# Redesigning a minibinder for a Streptomyces TetR/AcrR family transcriptional regulator

The target, a TetR/AcrR family transcriptional regulator from Streptomyces: MLAADPAASIASIAAEAGVDRRTVYRRFASREELLAAIHLSRLEAIENAIEDARLREAPVAVALHRYVENIITVNRTWPVDLTRMLADDAVRERRDRSVQEVDTFLHRATDEGLLRPDQP

The starting minibinder: MSRRERFRRLLNELYAIIRSYARRVRKAYEAGDEEKLKRNTEFFEAYAEIAFYVAEKYRDVLEEEENQ

Predicted complex (target, then binder):
Amino acid sequence: MLAADPAASIASIAAEAGVDRRTVYRRFASREELLAAIHLSRLEAIENAIEDARLREAPVAVALHRYVENIITVNRTWPVDLTRMLADDAVRERRDRSVQEVDTFLHRATDEGLLRPDQP
Amino acid sequence: MSRRERFRRLLNELYAIIRSYARRVRKAYEAGDEEKLKRNTEFFEAYAEIAFYVAEKYRDVLEEEENQ
């Protein structure tokens, strides 16, 4: 499911190798399906990163730092963020829920302050 | 504190964190420490993204007039 797919760079490889444009168009469509699967895997990783940071329960500074660490890990695994190119309403809705979770946390951060930790 | 003051404080706190990582990036570069350079750059960028989100989404709140 989350397999590295040789089709991911087929258009680039084909162009470098002088492959016919019709083959490139066919491979581009297949590449879009691969990119969609990678996009969903990245979205799932973002959702897990948010949950692991415990944005509702942990002290604000701790939660923020953990969230940032988790996002860095996601970016290393899936460095391309294609959520801005969402065509699927269900995928867009999941992304929007994740953004809302972070936004709700940021409102809590405005109430409590980031740089005034209660006690380490 | 007003809503404007709370979001302004949050944004200023994020900028302070970002400045701290900018100093760490520079120090890592000067020391030739590639692992710290990479990691501190990642933290800098991630915190910057959060600051951009706050500054953009809550621009109207942050720019509410002190006229009243």
């Amino acid at each position: 499911m989350l397999a590295a797919d040789p089709a991911a760079s087929i258009a680039s490889i084909a162009a470098e190798a002088g492959v016919d444009r019709r083959t490139v168009y066919r491979r581009f469509a297949s590449r879009e399906e691969l990119l969609a699967a990678i996009h969903l895997s990245r979205l799932e990783a973002i959702e897990n990163a948010i949950e692991d940071a415990r944005l509702r329960e942990a002290p604000v500074a701790v939660a923020l730092h953990r969230y940032v660490e988790n996002i860095i890990t996601v970016n290393r695994t899936w460095p391309v963020d294609l959520t801005r190119m969402l065509a699927d309403d269900a995928v867009r809705e999941r992304r929007d829920r994740s953004v809302q979770e972070v936004d709700t946390f940021l409102h809590r951060a405005t109430d409590e302050g980031l740089l005034r930790p209660d006690q380490p | 504190m007003s809503r404007r003051e709370r979001f302004r404080r949050l944004l200023n706190e994020l900028y302070a964190i970002i400045r701290s990582y900018a100093r760490r990036v520079r120090k890592a570069y000067e020391a030739g420490d590639e692992e710290k350079l990479k990691r501190n750059t990642e933290f800098f960028e991630a915190y910057a993204e959060i600051a951009f989100y706050v500054a953009e989404k809550y621009r109207d709140v942050l720019e509410e007039e002190e006229n009243q």

All structures and binding changes here are computed predictions, not experimental observations.

## Leu10Met and Glu42Gln

The Leu10Met/Glu42Gln mutant is expected to bind far more weakly than the starting design, which remains the incumbent. Leu10, on the binder's first helix, packs against target Leu106, Thr110 and Leu114. Glu42, on the second, rests against target Ile72 and forms a salt bridge with Arg76. Glutamine cannot supply that charge, and flexible methionine may fit less snugly than leucine. The mutant has no reliable docked position, so neither explanation can be checked.

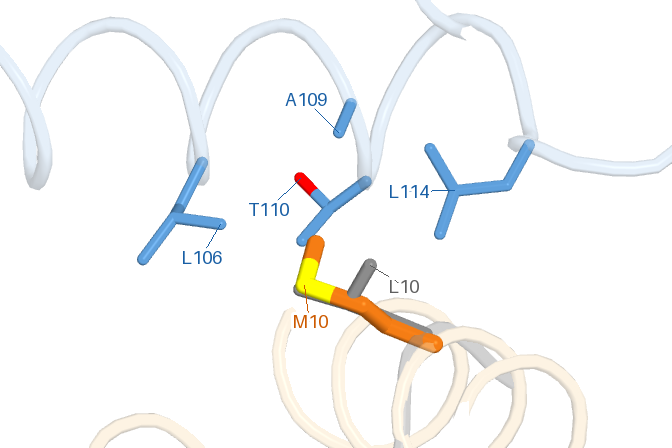
Leu10Met, overlaid on the incumbent's pose near target Leu106, Thr110 and Leu114, with the old side chain gray, the new one orange and target residues blue. These views use one predicted model apiece and draw its polar contacts as dashes; only those that persist from model to model count as bonds in the text.

## Phe7Met and Lys57Arg

Carrying Phe7Met and Lys57Arg, the binder is predicted to bind much worse than the incumbent. Phe7 lies against target His107 and Thr110, while Lys57 only grazes target Asp103. Arginine keeps the positive charge, so losing the flat ring at position 7 is the more obvious suspect, though no convincing complex emerges to confirm it.

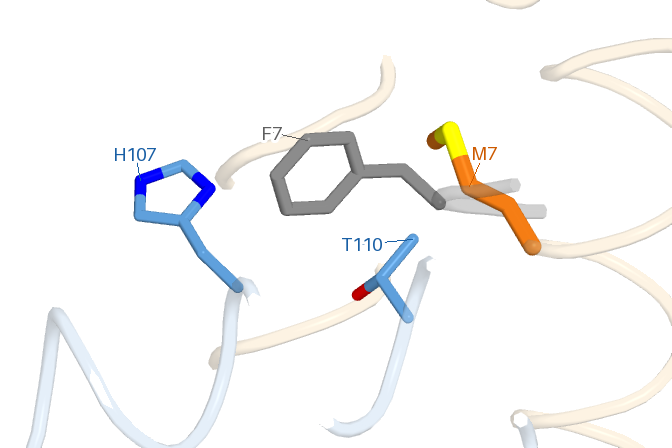
Phe7Met beside target His107 and Thr110.

## Ile17Ala and Val54Gln

The modelled complex with the Ile17Ala/Val54Gln mutant holds together less tightly than the incumbent's. Shrinking Ile17 to alanine nearly removes its contact with target Leu115. Val54 only brushed target Leu106, whereas Gln54 packs against it and hydrogen-bonds to Asp103. The binder also docks differently, so the new bond belongs to another arrangement and cannot simply be added to the old interface.

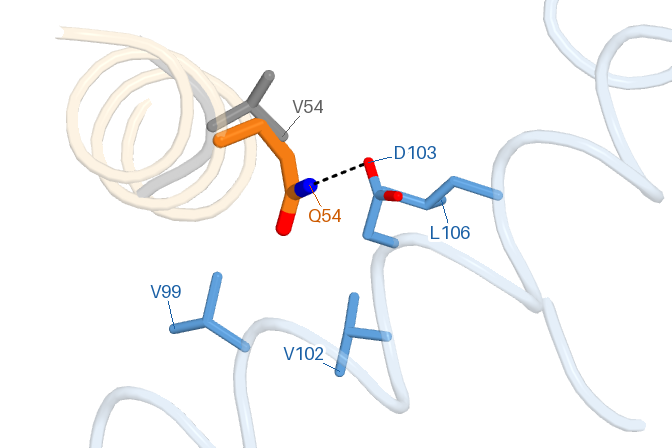
Val54Gln near target Asp103 and Leu106, with the old binder overlaid on the new pose.

## Arg9Tyr and Ile50Trp

Arg9Tyr and Ile50Trp, placed in the incumbent, shift predicted binding sharply for the worse, leaving no dependable pose. Arg9 donates a hydrogen bond to the backbone of target Thr110, and Ile50 nestles against target Tyr67 and Leu106. Tyrosine may not reproduce arginine's reach, and tryptophan may be too bulky for the space isoleucine fills.

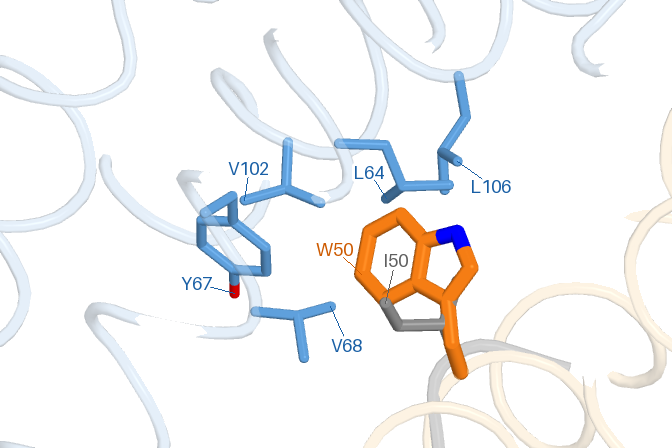
Ile50Trp, overlaid on the incumbent's pose among target Leu64, Tyr67, Val68 and Leu106.

## Phe7Trp and Ile18Val

Here's what Phe7Trp and Ile18Val do to this binder: they raise its predicted affinity, and the mutant becomes the incumbent. Trp7 keeps phenylalanine's contacts with target His107 and Thr110 and extends to Leu106. Position 18 makes no lasting target contact before or after, so the broader ring is the likelier contributor, although it is not tested alone.

Other contacts adjust. Binder Tyr47 gains a hydrogen bond to target His65, Val54 settles against target Leu106, and Leu10 trades Leu106 for target Ala109. Binder Arg39 loses its salt bridge to target Glu69, and Tyr53 its contact with target Val99.

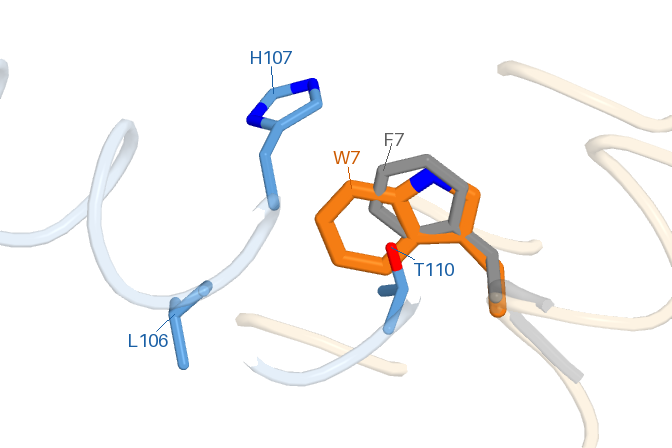
Phe7Trp with target Leu106, His107 and Thr110.

## Leu14Val and Tyr47Ile

Carrying Leu14Val and Tyr47Ile, the computed complex appears far less stable than the incumbent. Shorter Val14 hardly reaches target Leu114, which leucine packed against. On the second helix, Ile47 keeps target Leu64 but gives up tyrosine's contact with Val68 and its hydrogen bond to His65. Both helices lose some grip, which plausibly explains the drop.

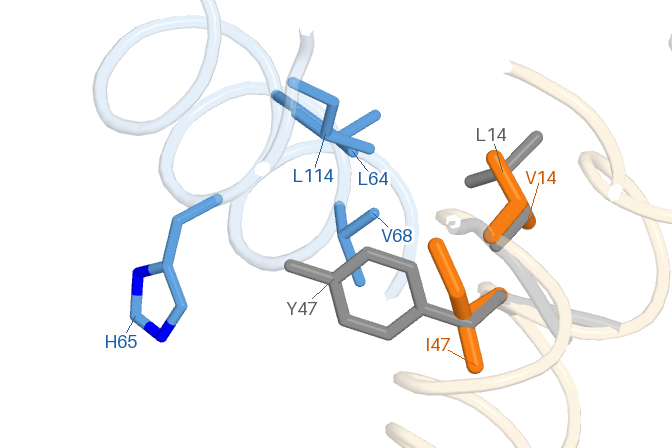
Tyr47Ile and Leu14Val with target Leu64, His65, Val68 and Leu114.

## Arg3Glu and Glu13Tyr

The Arg3Glu/Glu13Tyr mutant is expected to bind more strongly than the incumbent, and takes its place. Position 3 has no persistent target contact in either form. Glu13 lay against Leu114 and Leu115 in a target loop and hydrogen-bonded to the Leu114 backbone. Tyr13 gives up that bond but keeps both neighbors, and an aromatic ring probably suits two leucines better than a carboxylate does.

Meanwhile, binder Leu10 regains target Leu106, Tyr53 regains target Val99, and Tyr58 hydrogen-bonds to target Asp103. Binder Leu14 and Ile17 slip off target Leu114, and Val54 off Leu106. The gain cannot be assigned to either substitution alone.

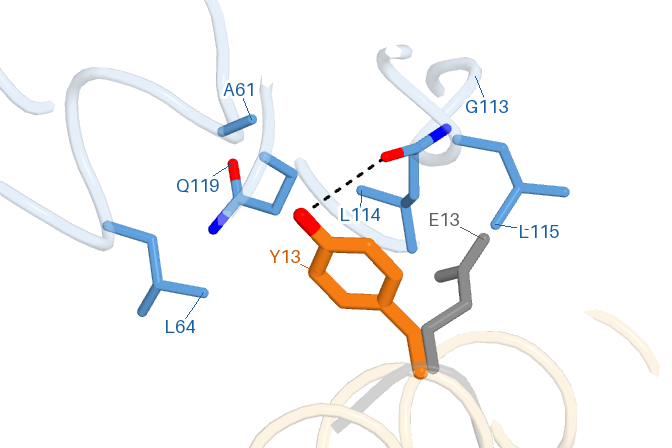
Glu13Tyr near target Leu64, Leu114 and Leu115.

## Tyr15Leu and Glu49Gln

With Tyr15Leu and Glu49Gln, the binder is predicted to bind far worse than the incumbent. Neither position touches the target consistently, before or after, so direct contacts do not explain this. The effect may travel through the binder's own structure: its Tyr53 loses target Val99, and its Tyr58 loses both Asp103 and His107 on the target.

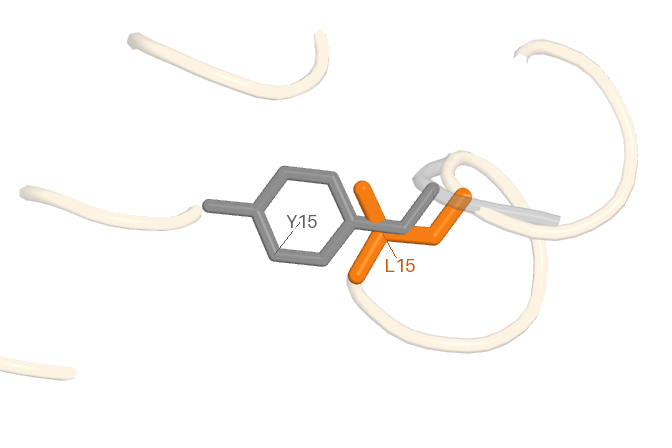
Tyr15Leu, with no target residue close enough to be drawn.

## Ala46Ile and Lys57Asn

The Ala46Ile/Lys57Asn mutant forms a much looser predicted complex than the incumbent, with no trustworthy pose. Ala46 sits just within reach of target Val68 and Ile72, where branched isoleucine could crowd the two surfaces apart. Lys57 forms a salt bridge with target Asp103 in the incumbent, which short, neutral asparagine cannot replace.

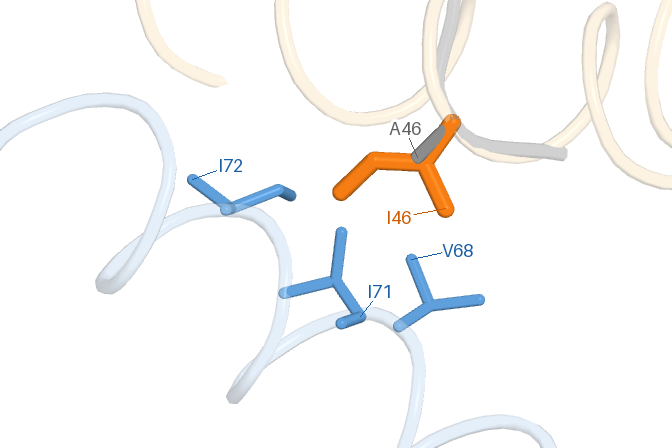
Ala46Ile, overlaid on the incumbent's pose beside target Val68, Ile71 and Ile72.

## Leu14Phe and Phe43Leu

Introducing Leu14Phe and Phe43Leu moves computed binding strongly in the unfavorable direction. Phe14 packs against target Leu64 and Leu106, where leucine only skimmed Leu64. But Phe43 spanned target His65, Val68, Glu69 and Ile72, and Leu43 retains just Ile72. The binder shifts, gaining contacts at target His107 while its Trp7 and Arg9 lose target Thr110. Either the added bulk or the lost coverage could drive that movement.

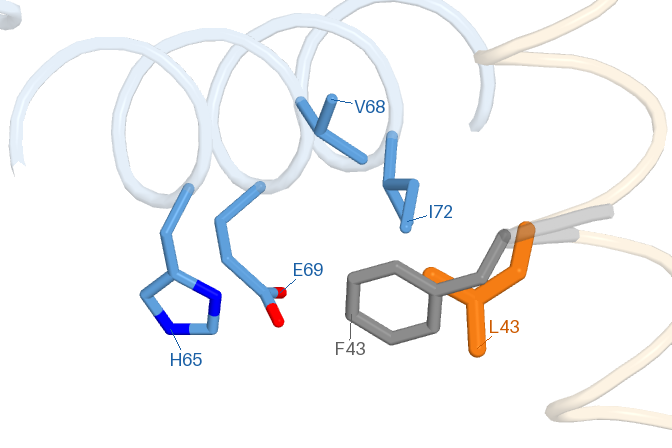
Phe43Leu with target His65, Val68, Glu69 and Ile72.

## Arg9Ser and Tyr53Leu

Arg9Ser and Tyr53Leu together lower predicted affinity steeply. Arg9 hydrogen-bonds to the target backbone at Thr110 and Glu112, and serine makes neither bond. Tyr53 covers target Val99, Asp103 and Leu106 while hydrogen-bonding to Asp103, whereas Leu53 finds no steady partner. Binder Tyr58 also loses its hold on target Asp103 and His107. Both positions seem to need length as well as a hydrogen-bond donor.

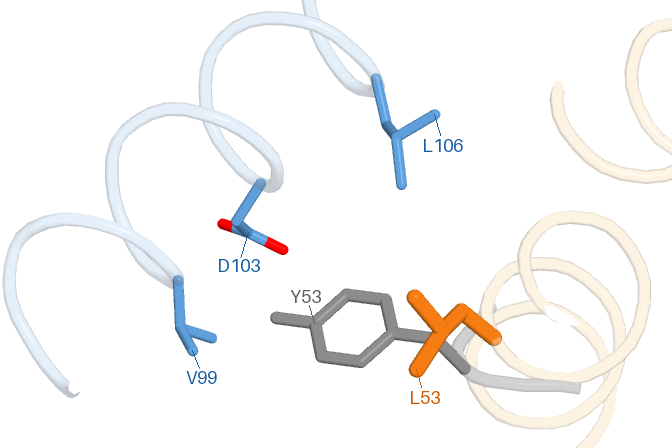
Tyr53Leu near target Val99, Asp103 and Leu106.

## Ile17Trp and Glu42Trp

With Ile17Trp and Glu42Trp, the modelled complex looks much less stable than the incumbent. Trp17 reaches target His65 and Pro117, where isoleucine only brushed Leu64. Trp42 still lies against target Ile72 and now packs against Arg76, but the salt bridge is gone. The extra surface apparently cannot pay for the lost charge pair, or for accommodating two large rings.

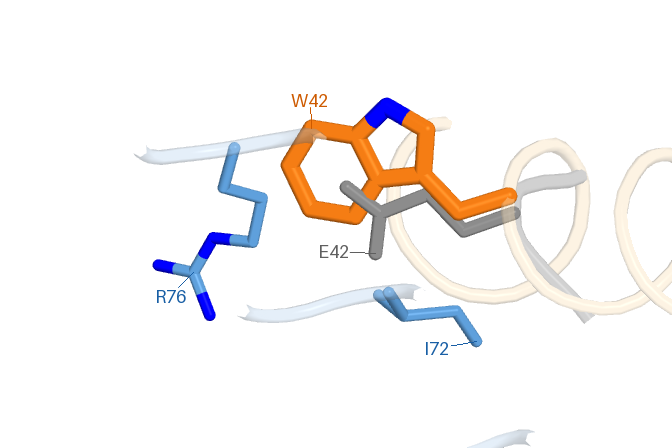
Glu42Trp beside target Ile72 and Arg76.

## Arg6Tyr and Ala46Tyr

The Arg6Tyr/Ala46Tyr mutant is predicted to show far weaker binding than the incumbent. Arg6 rests on target Thr110 and pairs with the negative charge of Asp111, which tyrosine cannot do. Tyr46 puts a large ring where alanine already skims target Val68 and Ile72. No credible pose results, so lost charge and crowding both remain possible causes.

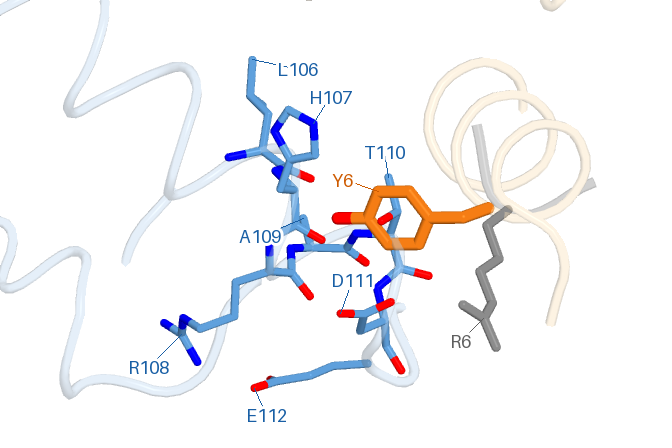
Arg6Tyr, overlaid on the incumbent's pose near target His107, Thr110 and Asp111.

## Arg6Glu and Leu10Arg

Carrying Arg6Glu and Leu10Arg, the binder is expected to bind much worse than the incumbent, and it finds no well-defined position. Glu6 would face target Asp111 with a like charge, turning attraction into repulsion. Arg10 brings a charge to the spot where leucine packs against target Leu106, Ala109 and Thr110, probably at a high cost in shed water.

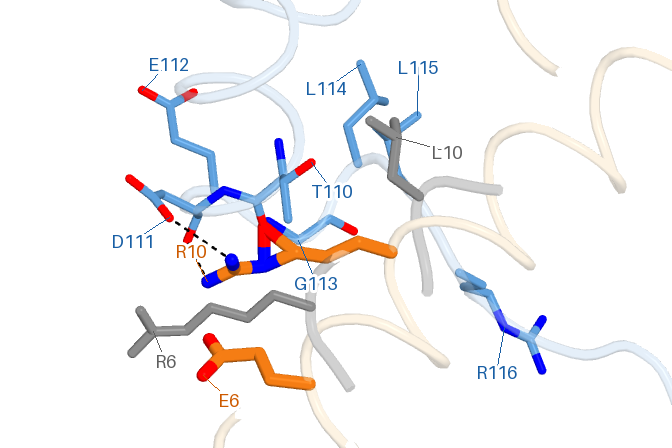
Leu10Arg and Arg6Glu near target Thr110, Asp111, Glu112 and Leu114.

## Glu42Val and Ala46Leu

The complex with the Glu42Val/Ala46Leu mutant is predicted to be far looser than the incumbent's, and its geometry is uncertain. Valine cannot keep Glu42's salt bridge to target Arg76, and leucine adds bulk facing target Val68 and Ile72. Three larger residues at position 46 have now fared badly, which suggests a tight space, though each came with a second substitution that removes a salt bridge.

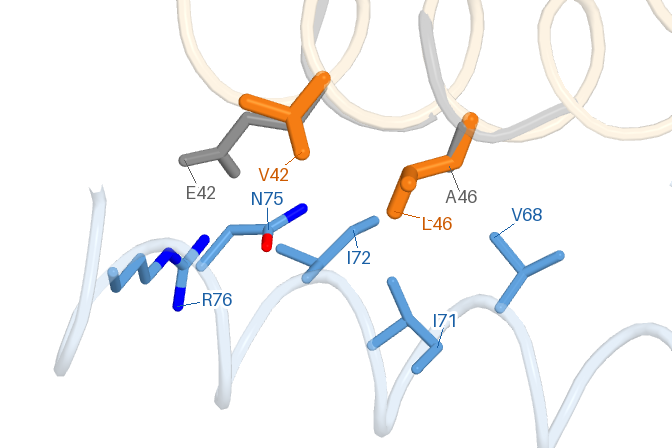
Ala46Leu and Glu42Val, overlaid on the incumbent's pose near target Val68, Ile72 and Arg76.

## Leu14Ile and Tyr47Phe

Placed in the incumbent, Leu14Ile and Tyr47Phe shift modelled binding heavily for the worse. Position 14 only grazes target Leu64 either way. Phe47 packs against target Leu64, His65 and Val68, but lacks the hydroxyl that bonded to His65. Binder Arg9 also loses its bond to target Thr110, and Tyr53 its packing against target Val99 and Asp103. Both replacements for Tyr47 remove that hydroxyl, hinting that it matters, but both are paired with a change at Leu14.

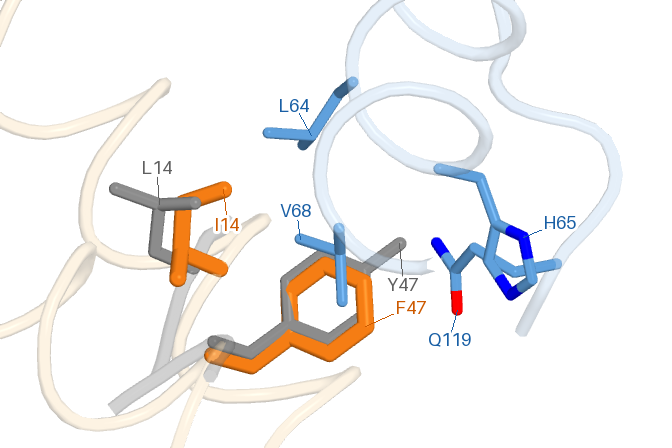
Tyr47Phe and Leu14Ile near target Leu64, His65 and Val68.

## Arg6Lys and Phe43Met

Here's what Arg6Lys and Phe43Met do: they leave predicted affinity about the same, and the incumbent stays. Lys6 preserves both the contact with target Thr110 and the salt bridge to Asp111. Met43 holds target Val68 and Ile72 but loses His65 and Glu69, while binder Arg39 recovers its salt bridge to Glu69, perhaps compensating. Methionine keeps the Val68 contact that leucine lost, which may help explain why it is tolerated.

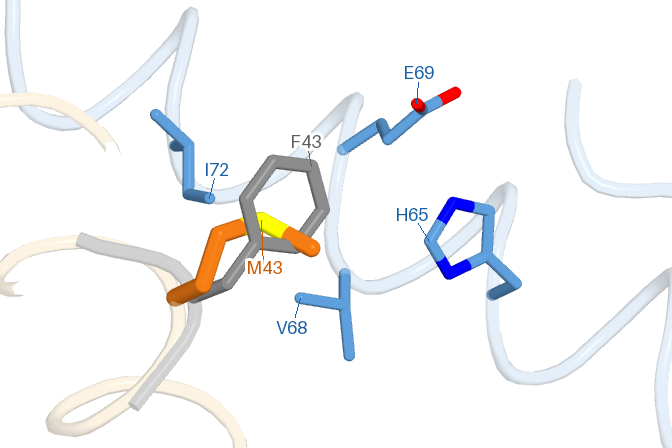
Phe43Met with target His65, Val68, Glu69 and Ile72.

## Leu10Lys and Val54Ala

Carrying Leu10Lys and Val54Ala, the predicted complex appears far less stable than the incumbent and has no settled arrangement. Val54 makes only glancing contact with target Leu106, so suspicion falls mainly on Lys10, which replaces leucine against target Leu106, Ala109 and Thr110. Methionine, arginine and lysine have all appeared here in much weaker predicted binders, suggesting that shape matters along with hydrophobicity.

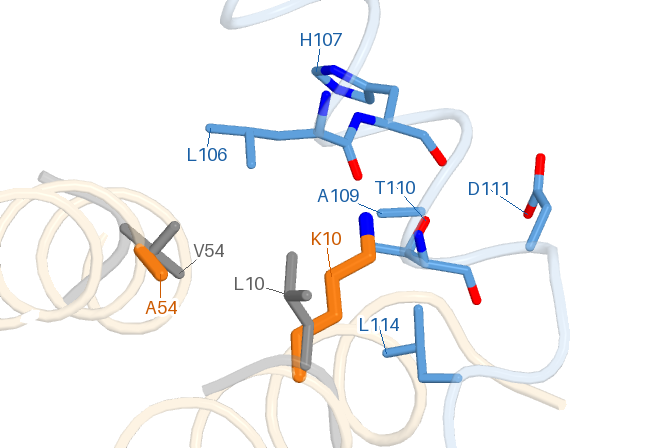
Leu10Lys and Val54Ala, overlaid on the incumbent's pose near target Leu106, Ala109 and Thr110.

## Trp7Thr and Tyr13Leu

The Trp7Thr/Tyr13Leu mutant is expected to bind far more weakly than the incumbent. Threonine is probably too small to cover target Leu106, His107 and Thr110 as Trp7 does, and leucine offers target Leu114 and Leu115 less surface than Tyr13. With both rings gone the binder has no reliable pose, and the two effects cannot be separated.

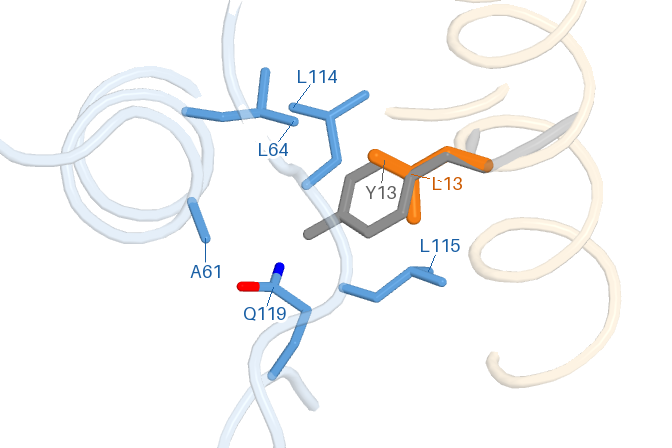
Tyr13Leu, overlaid on the incumbent's pose near target Leu64, Leu114 and Leu115.

## The resulting design

The best design overall carries Arg3Glu, Phe7Trp, Glu13Tyr and Ile18Val. It is predicted to bind far better than the starting minibinder, with a confidently modelled interface.

Its sequence: MSERERWRRLLNYLYAIVRSYARRVRKAYEAGDEEKLKRNTEFFEAYAEIAFYVAEKYRDVLEEEENQ

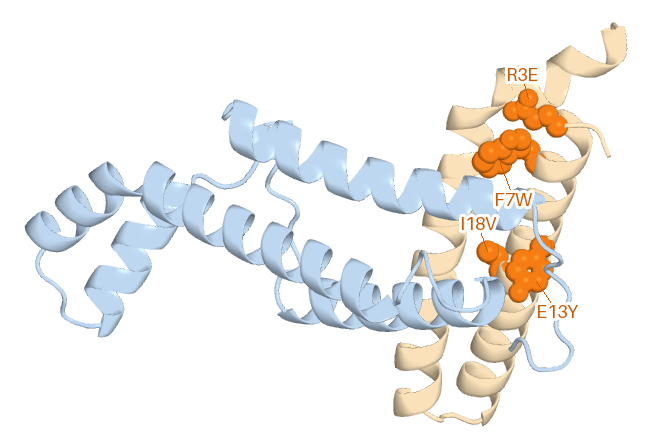
The whole final complex, with the target pale blue, the binder pale orange and the side chains that differ from the start as orange spheres.

## What this target wants from a binder

Because every mutant changes two residues, preferences at single positions are inferences. On the binder's first helix, the predictions favor a broad aromatic at position 7 against target Leu106, His107 and Thr110, leucine at 10 beside it, and tyrosine at 13 against target Leu114 and Leu115. Position 6 wants a positive charge for target Asp111, either arginine or lysine, and Arg9 supplies hydrogen bonds to the target backbone.

On the second helix, they favor Glu42 opposite target Arg76, phenylalanine or methionine at 43 over target Val68 and Ile72, and a small residue at 46. Tyr47 combines packing with a hydrogen bond to target His65, and Ile50 fits against target Tyr67. Binder Tyr53, Lys57 and Tyr58 converge on target Asp103 with two hydrogen bonds and a salt bridge.

The predictions argue against putting charge at binder position 10, adding bulk at 46 or 50, shrinking the rings at 7, 13 and 53, or giving up Tyr47's hydroxyl or the salt bridges to target Arg76, Asp103 and Asp111. They also counsel care with binder Leu14, Tyr15 and Glu49, which touch the target little or not at all, yet whose replacements accompany large losses in predicted binding.